# Reading a minibinder's interface with a tRNA methyltransferase

The starting design is a 94-residue minibinder that rests three helices and nearby loops against tRNA (pseudouridine(54)-N(1))-methyltransferase from Thermoproteus.

Target sequence: MSFLIKSDTACWRDFPPEPLVKGRADVLLDFALEALRAGASRVYLTFCDGVVVEVEQTSARSARELARELPNMRRYEASLRDIVGRWAGPVFYLHESGIDIDRASIPRDSLIVVGDQDGLSQEDEEFLRGRATWVSIGPLPYLSWFCAPYVARKMGLSPRRQ

Starting design: MTFIEIMRLIMKDLFKVYLKMQKEGKIDLEEIRKETVRIVKKYTGDSGLYHPDDVFRLMKRIVKAGLTVKEIEKAIEVLENSDLPDFVDELRKR

Predicted structure:
């Protein structure tokens, strides 16, 4: 199971920012760490300037440690639309208006899309309306961006040892 | 400390504030907002990991759901003895 998080405020041209909260790059880094720890196979970090970094494994224990490793990981130019459009399996978007996750069938070859601290742009959401199943993890919409550990538990993924 | 662990501690402290207000029968959203700013700063310092406005918006939605004292106490127990995913499950039972 793979996750994609997109930031509209953290840009690769400024990476690593000082401090890491500049542009909220910390949200991407902390999301990647928690998703991998929860058993995700890969996390796609999509930066504001159309750069994607793939995170598959790390020994990092903090956002700062991961930030030091990120330049050495697979990186390329792509948009959220590019990654989602090429995805062979099902695509899900975590959003409060979606169907309850307990009623969703989420296969392990799925891509789970999550917005940053401000959510996704209207343009990205319009694209996802035609491509992704929208799912909700409950009545608490601001919890969706920490969703990876919760989704991983619901799907029975095995936590990675750290 | 992980992102999820920090949020668990923030929610635990906020639910204790909510419990006190619910026991007194007097919910004061402005006081919850002030406590949210204080508690978020307590656990995140100057890092800016969580914006207080986002956490307060979450707490407003929770308070609007109208949990009973017993439900709040159970949620605090889960926050103290388990993790954030189990806390979310507890709220979803509602």
């Amino acid at each position: 199971m793979s996750f994609l998080i997109k930031s509209d405020t953290a840009c690769w041209r400024d990476f690593p920012p000082e401090p890491l909260v500049k542009g909220r790059a910390d949200v991407l880094l902390d999301f990647a760490l928690e998703a991998l720890r929860a058993g995700a196979s890969r996390v796609y970090l999509t930066f504001c300037d159309g750069v994607v970094v793939e995170v598959e494994q790390t020994s990092a224990r903090s956002a700062r440690e991961l930030a030091r490793e990120l330049p050495n990981m697979r990186r390329y130019e792509a948009s959220l639309r590019d990654i989602v459009g090429r995805w062979a399996g099902p695509v899900f978007y975590l959003h409060e208006s979606g169907i309850d996750i307990d009623r969703a069938s989420i296969p392990r070859d799925s891509l789970i899309v999550v917005g940053d601290q401000d959510g996704l742009s209207q343009e990205d959401e319009e694209f996802l309306r035609g491509r992704a199943t929208w799912v909700s993890i409950g009545p608490l919409p601001y919890l969706s961006w920490f969703c990876a550990p919760y989704v991983a538990r619901k799907m029975g993924l095995s936590p990675r040892r750290q | 400390m992980t992102f999820i662990e920090i949020m668990r501690l923030i929610m635990k402290d906020l639910f204790k504030v909510y419990l006190k207000m619910q026991k007194e029968g007097k919910i004061d959203l402005e006081e919850i907002r002030k406590e949210t700013v204080r508690i978020v700063k307590k656990y995140t310092g100057d890092s800016g990991l969580y914006h207080p406005d986002d956490v307060f918006r979450l707490m407003k939605r929770i308070v609007k759901a109208g949990l009973t004292v017993k439900e709040i106490e159970k949620a605090i127990e889960v926050l103290e003895n388990s993790d954030l995913p189990d806390f979310v499950d507890e709220l979803r039972k509602r």

Binder helix 1 lies against target Asp30, Glu34, Trp145 and Phe146, while helix 3 covers the target loop around Leu140. Helix 5 meets target Phe146 and Tyr150, with salt bridges to Asp100, Asp102 and Arg153. Every structure and binding outcome here comes from computation, not measurement.

## Asp89 to Ser

What follows from changing binder Asp89 to Ser in helix 5?

Prediction: Binding is expected to suffer greatly. Asp89 touches and hydrogen-bonds to target Tyr150, whereas the variant cannot be placed reliably on the target. The shorter, uncharged serine may be unable to maintain that link.

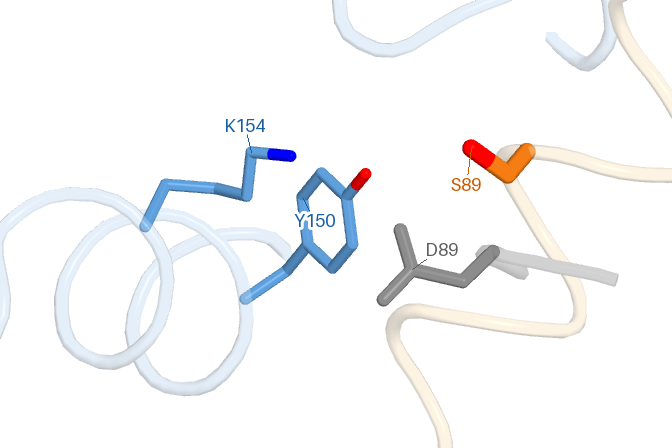
Asp89 to Ser is overlaid on the parent pose, with the old side chain gray, the new one orange, and target Tyr150 and Lys154 blue. The close-ups each come from a single predicted structure, whose polar contacts are dashed; the text counts only contacts that most of the models share.

## Arg57 to His and Arg92 to Tyr

How does the binder fare with Arg57 to His in helix 3 and Arg92 to Tyr in helix 5?

Prediction: The pair is expected to hurt badly. Arg57 has no consistent partner, but Arg92 forms salt bridges with target Asp100 and Asp102 and hydrogen bonds with Tyr150 and the Ile137 backbone. The variant has no dependable pose, and neither edit can be blamed alone.

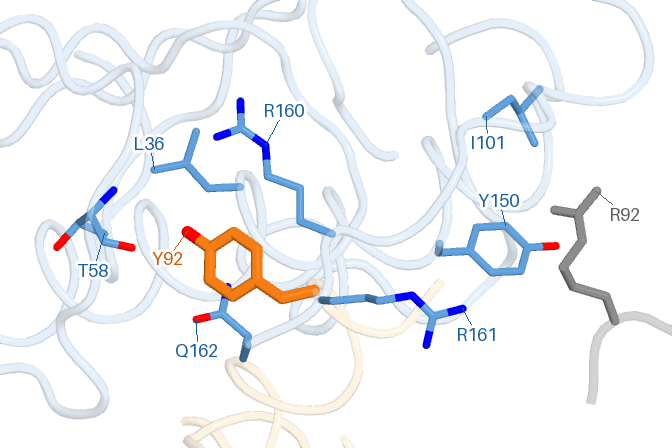
Arg92 to Tyr is overlaid on the parent pose, with target residues including Ile101, Tyr150 and Gln162.

## Leu84 to Phe

What does binder Leu84 to Phe do in helix 5?

Prediction: Modelled binding is sharply reduced. Leucine rests against target Phe146, and with phenylalanine the binder's placement becomes uncertain. A rigid ring may be too bulky here.

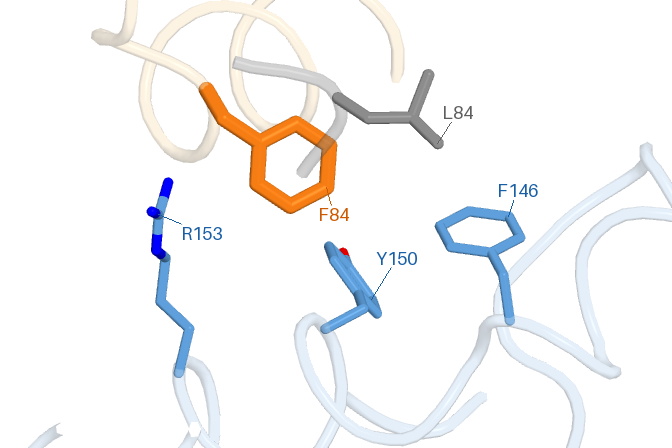
Leu84 to Phe is overlaid on the parent pose beside target Phe146, Tyr150 and Arg153.

## Phe3 to Arg and Ala65 to Met

What happens when the binder combines Phe3 to Arg in helix 1 with Ala65 to Met in helix 3?

Prediction: Computed binding is greatly improved. Arg3 keeps phenylalanine's packing against target Asp30, Glu34 and Trp145 and adds salt bridges to both acids. Met65 reaches target Leu140, where alanine has no lasting contact. Charge pairing and extra hydrophobic packing may both contribute, but their effects are not separated. Both edits enter the parent sequence, the running best on which further variants are built.

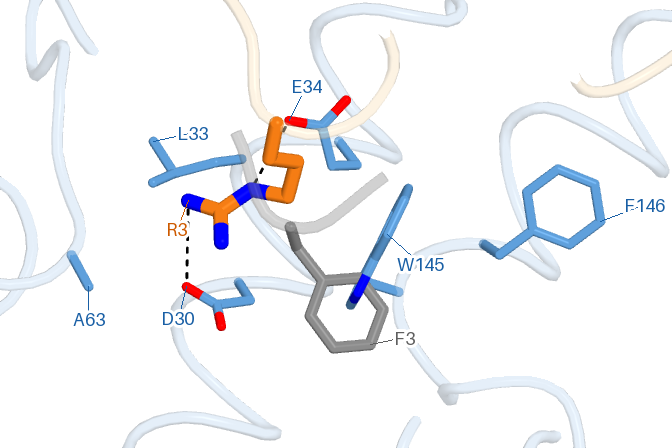
Phe3 to Arg is shown with target Asp30, Glu34 and Trp145.

## Arg92 to Gln

How does binder Arg92 to Gln compare with the parent sequence?

Prediction: This edit is expected to hurt. Glutamine hydrogen-bonds to target Tyr142, Tyr150 and the backbone of Ile137 and Gly138, but lacks arginine's salt bridges to Asp100 and Asp102. The contact changes alone do not establish the cause.

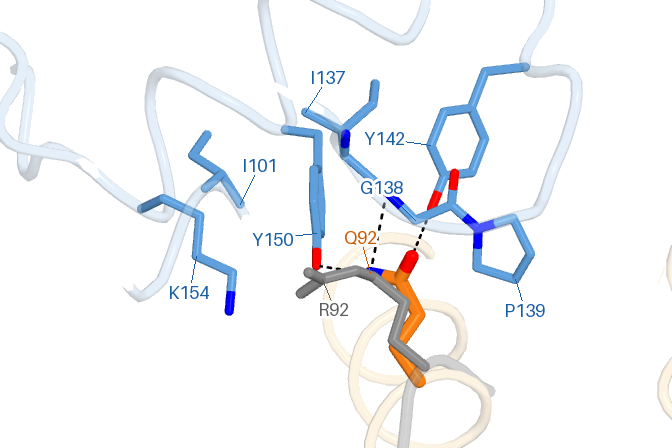
Arg92 to Gln appears among target Ile137, Gly138, Tyr142 and Tyr150.

## Pro85 to Phe

What is the effect of binder Pro85 to Phe, near the start of helix 5?

Prediction: The edit is expected to help. Phenylalanine retains proline's contacts with target Phe146, Tyr150 and Arg153 and also reaches Pro149. Its broad ring probably covers this largely hydrophobic patch more fully, although binder Ile4 loses touch with target Phe146. Phe85 joins the parent sequence.

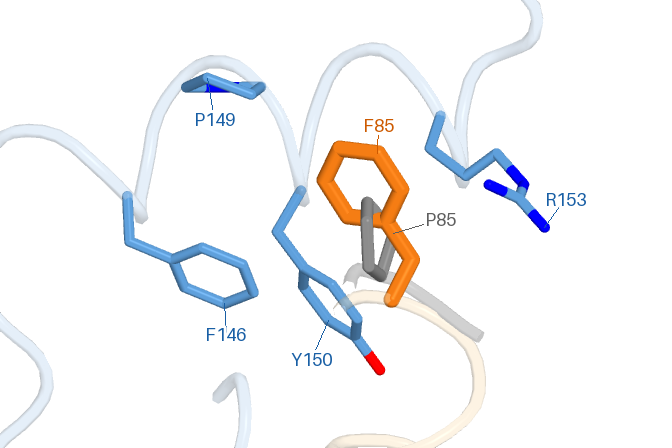
Pro85 to Phe is shown against target Phe146, Pro149, Tyr150 and Arg153.

## Tyr50 to Trp

What comes of Tyr50 to Trp in a binder loop?

Prediction: Modelled binding is essentially unchanged. Either ring lies against target Leu143 and Trp145, so the larger one finds no new partner. The parent sequence keeps tyrosine.

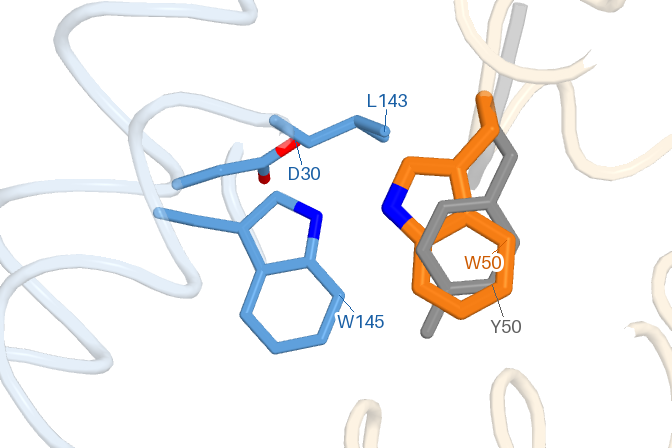
Tyr50 to Trp appears with target Asp30, Leu143 and Trp145.

## Leu58 to Phe

How does binder helix 3 respond to Leu58 to Phe?

Prediction: Computed binding is reduced. Phenylalanine keeps leucine's contacts with target Leu140 and Pro141 and adds Tyr142. The contacts do not explain the decline, though the ring may fit this loop less comfortably.

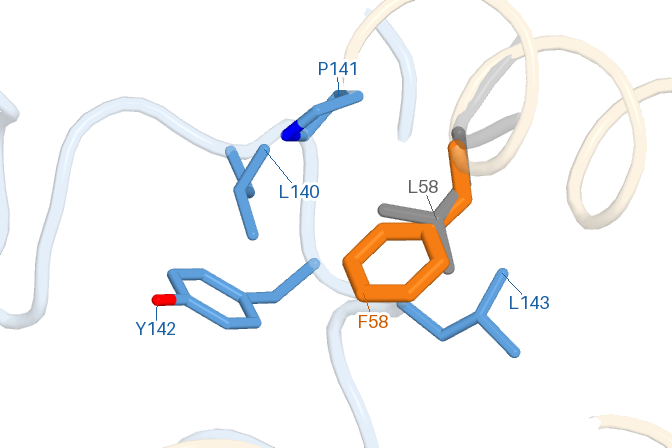
Leu58 to Phe is shown beside target Leu140, Pro141, Tyr142 and Leu143.

## Asp89 to Ile

What happens with binder Asp89 to Ile?

Prediction: Isoleucine is expected to hurt. In the parent sequence, Asp89 hydrogen-bonds to target Tyr150 and pairs with Lys154. Isoleucine only grazes Tyr150, and binder Asp86 also loses its salt bridge to target Arg153. Together with the serine variant, this suggests that the carboxylate matters.

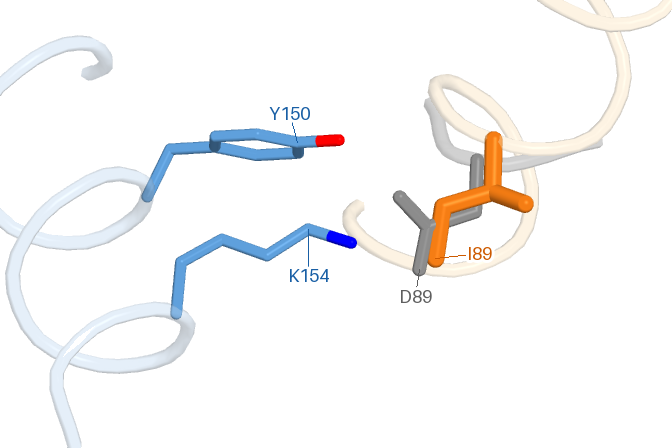
Asp89 to Ile appears next to target Tyr150 and Lys154.

## Arg61 to Lys

Where does binder Arg61 to Lys, in helix 3, leave the design?

Prediction: Binding is expected to stay about the same. Lysine preserves the salt bridge to target Glu96, trading a backbone hydrogen bond to Pro139 and contact with Pro141 for packing against Pro139 and Tyr142. Positive charge may be sufficient here. The edit is not carried forward.

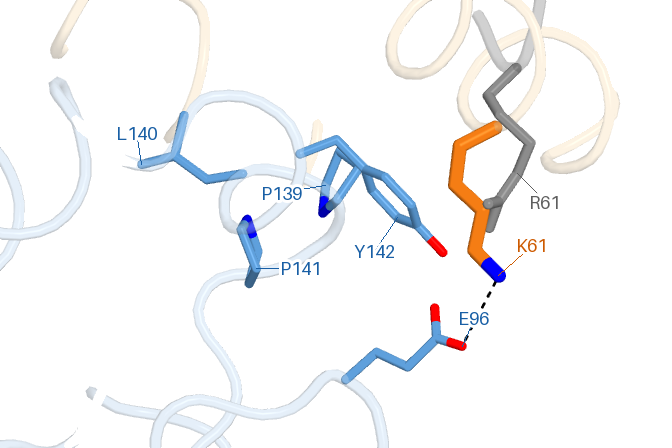
Arg61 to Lys is shown with target Glu96, Pro139, Pro141 and Tyr142.

## Tyr50 to Ile

What does Tyr50 to Ile do in the binder loop?

Prediction: Modelled binding is improved. Isoleucine stays against target Trp145 but gives up Leu143. Elsewhere, binder Leu91 gains contact with target Leu140, while binder Ile4 leaves target Trp145. These exchanges offer no clear explanation, though a compact side chain may settle better than either ring. The parent sequence takes Ile50.

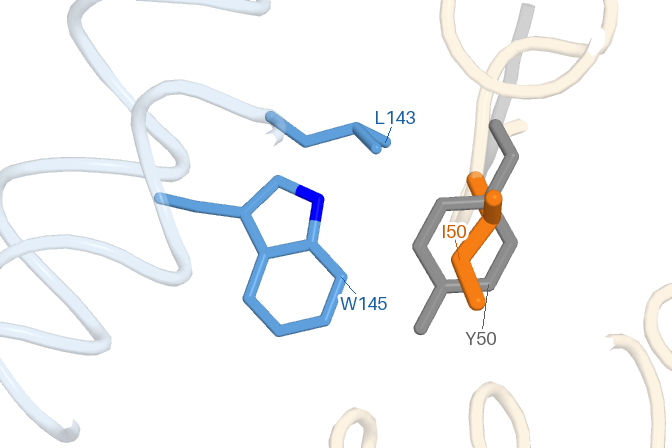
Tyr50 to Ile appears beside target Leu143 and Trp145.

## Leu84 to Ile and Arg92 to Asn

How do Leu84 to Ile and Arg92 to Asn act together in binder helix 5?

Prediction: Computed binding is about unchanged. Ile84 meets target Phe146 as leucine does. Asn92 lacks arginine's salt bridges but keeps the hydrogen bond to the target's Ile137 backbone and adds one to Tyr142. The edits could be neutral or offset each other, and neither is kept.

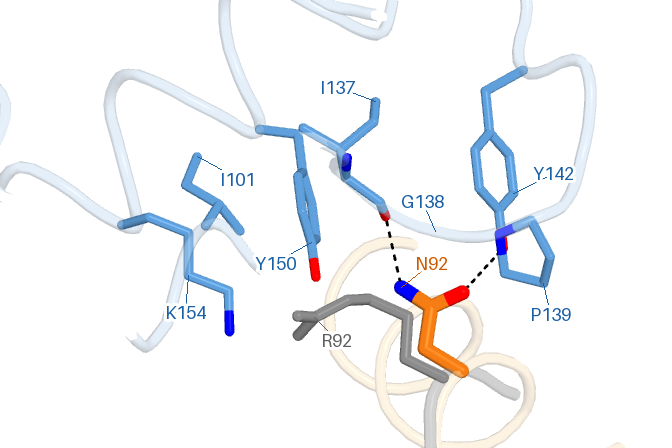
Arg92 to Asn is shown among target Ile137, Gly138, Tyr142 and Tyr150.

## His51 to Tyr

What follows from His51 to Tyr in the binder loop before helix 3?

Prediction: Little change in binding is expected. Both rings rest against target Val21 and Arg24. Binder Arg57 leaves target Pro141 for a salt bridge with Asp118 and a hydrogen bond to the Gln117 backbone, with no evident net benefit. His51 stays.

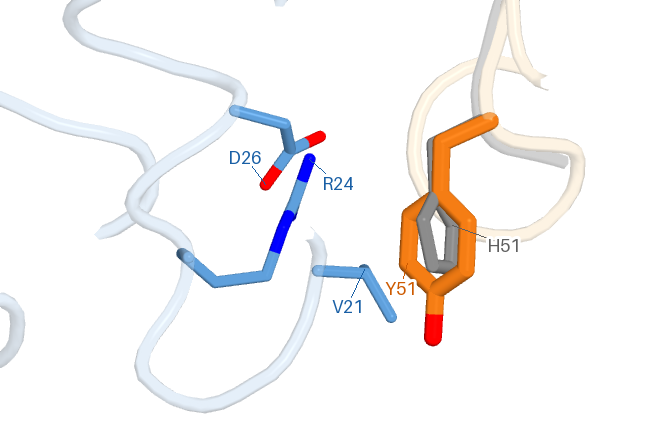
His51 to Tyr appears with target Val21, Arg24 and Asp26.

## Arg57 to Lys and Val88 to Asn

How does the binder fare with Arg57 to Lys in helix 3 and Val88 to Asn in helix 5?

Prediction: Modelled binding is greatly reduced. Arg57 touches target Pro141, and Val88 nestles among target Tyr142, Phe146 and Tyr150. Neither replacement holds a consistent contact, and the binder shifts position. A polar amide probably suits that aromatic cluster poorly, but the paired edits leave the cause uncertain.

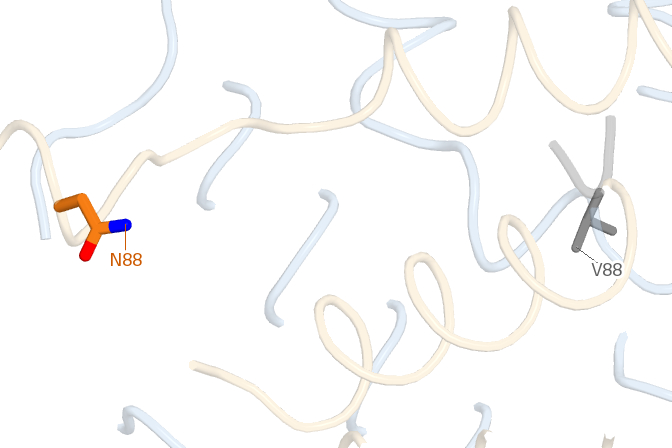
Val88 to Asn is shown with the parent binder overlaid on the new pose and no target residue near enough to draw.

## Arg92 to Leu

What is the effect of binder Arg92 to Leu?

Prediction: Computed binding is roughly unchanged. Leucine gives up arginine's salt bridges and hydrogen bonds and lies against target Ile137 and Tyr150. Nonpolar packing and removal of a positive charge near target Lys154 may compensate. Lost salt bridges alone therefore seem unable to explain the glutamine result, which comes from an earlier parent sequence. Arg92 is retained.

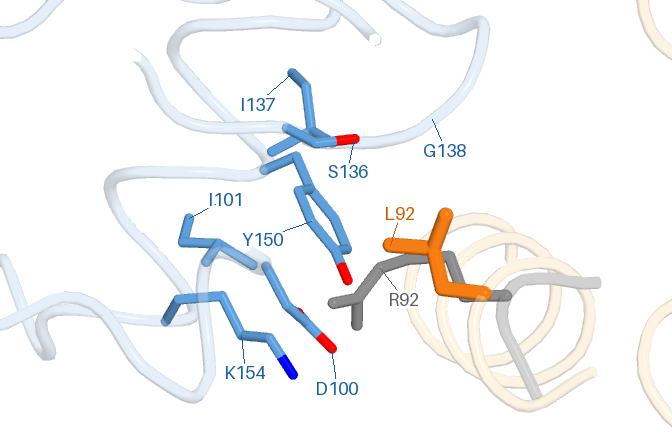
Arg92 to Leu appears among target Asp100, Ile137, Tyr150 and Lys154.

## The resulting design

The best design carries Phe3 to Arg, Tyr50 to Ile, Ala65 to Met and Pro85 to Phe. Its interface is confidently modelled, and its predicted binding is greatly improved over the start.

Final sequence: MTRIEIMRLIMKDLFKVYLKMQKEGKIDLEEIRKETVRIVKKYTGDSGLIHPDDVFRLMKRIVKMGLTVKEIEKAIEVLENSDLFDFVDELRKR

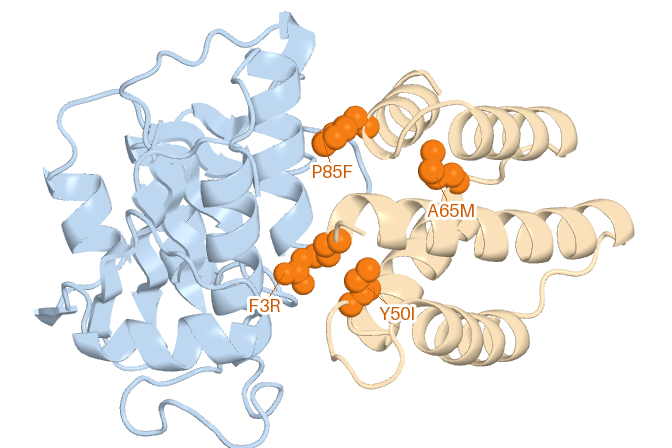
The whole complex shows the target in pale blue and the binder in pale orange, with side chains that differ from the start as orange spheres.

## What this target wants

The predictions favor hydrophobic coverage of the target from Leu140 to Tyr150. On the binder, that means aliphatic side chains at 50, 58, 84 and 88 and an aromatic ring at 85. Met65 against target Leu140 and Arg3 against target Asp30 and Glu34 are favored as a pair.

Around that patch, the predictions favor binder Asp89 facing target Tyr150 and Lys154, and accept either arginine or lysine at binder position 61 facing target Glu96. Binder position 92 accommodates arginine or leucine, so its charge appears dispensable.

Binder edits to avoid are phenylalanine at 58 or 84, serine or isoleucine at 89, and glutamine at 92. Asn88 and Tyr92 are also suspect, though each appears only alongside another edit.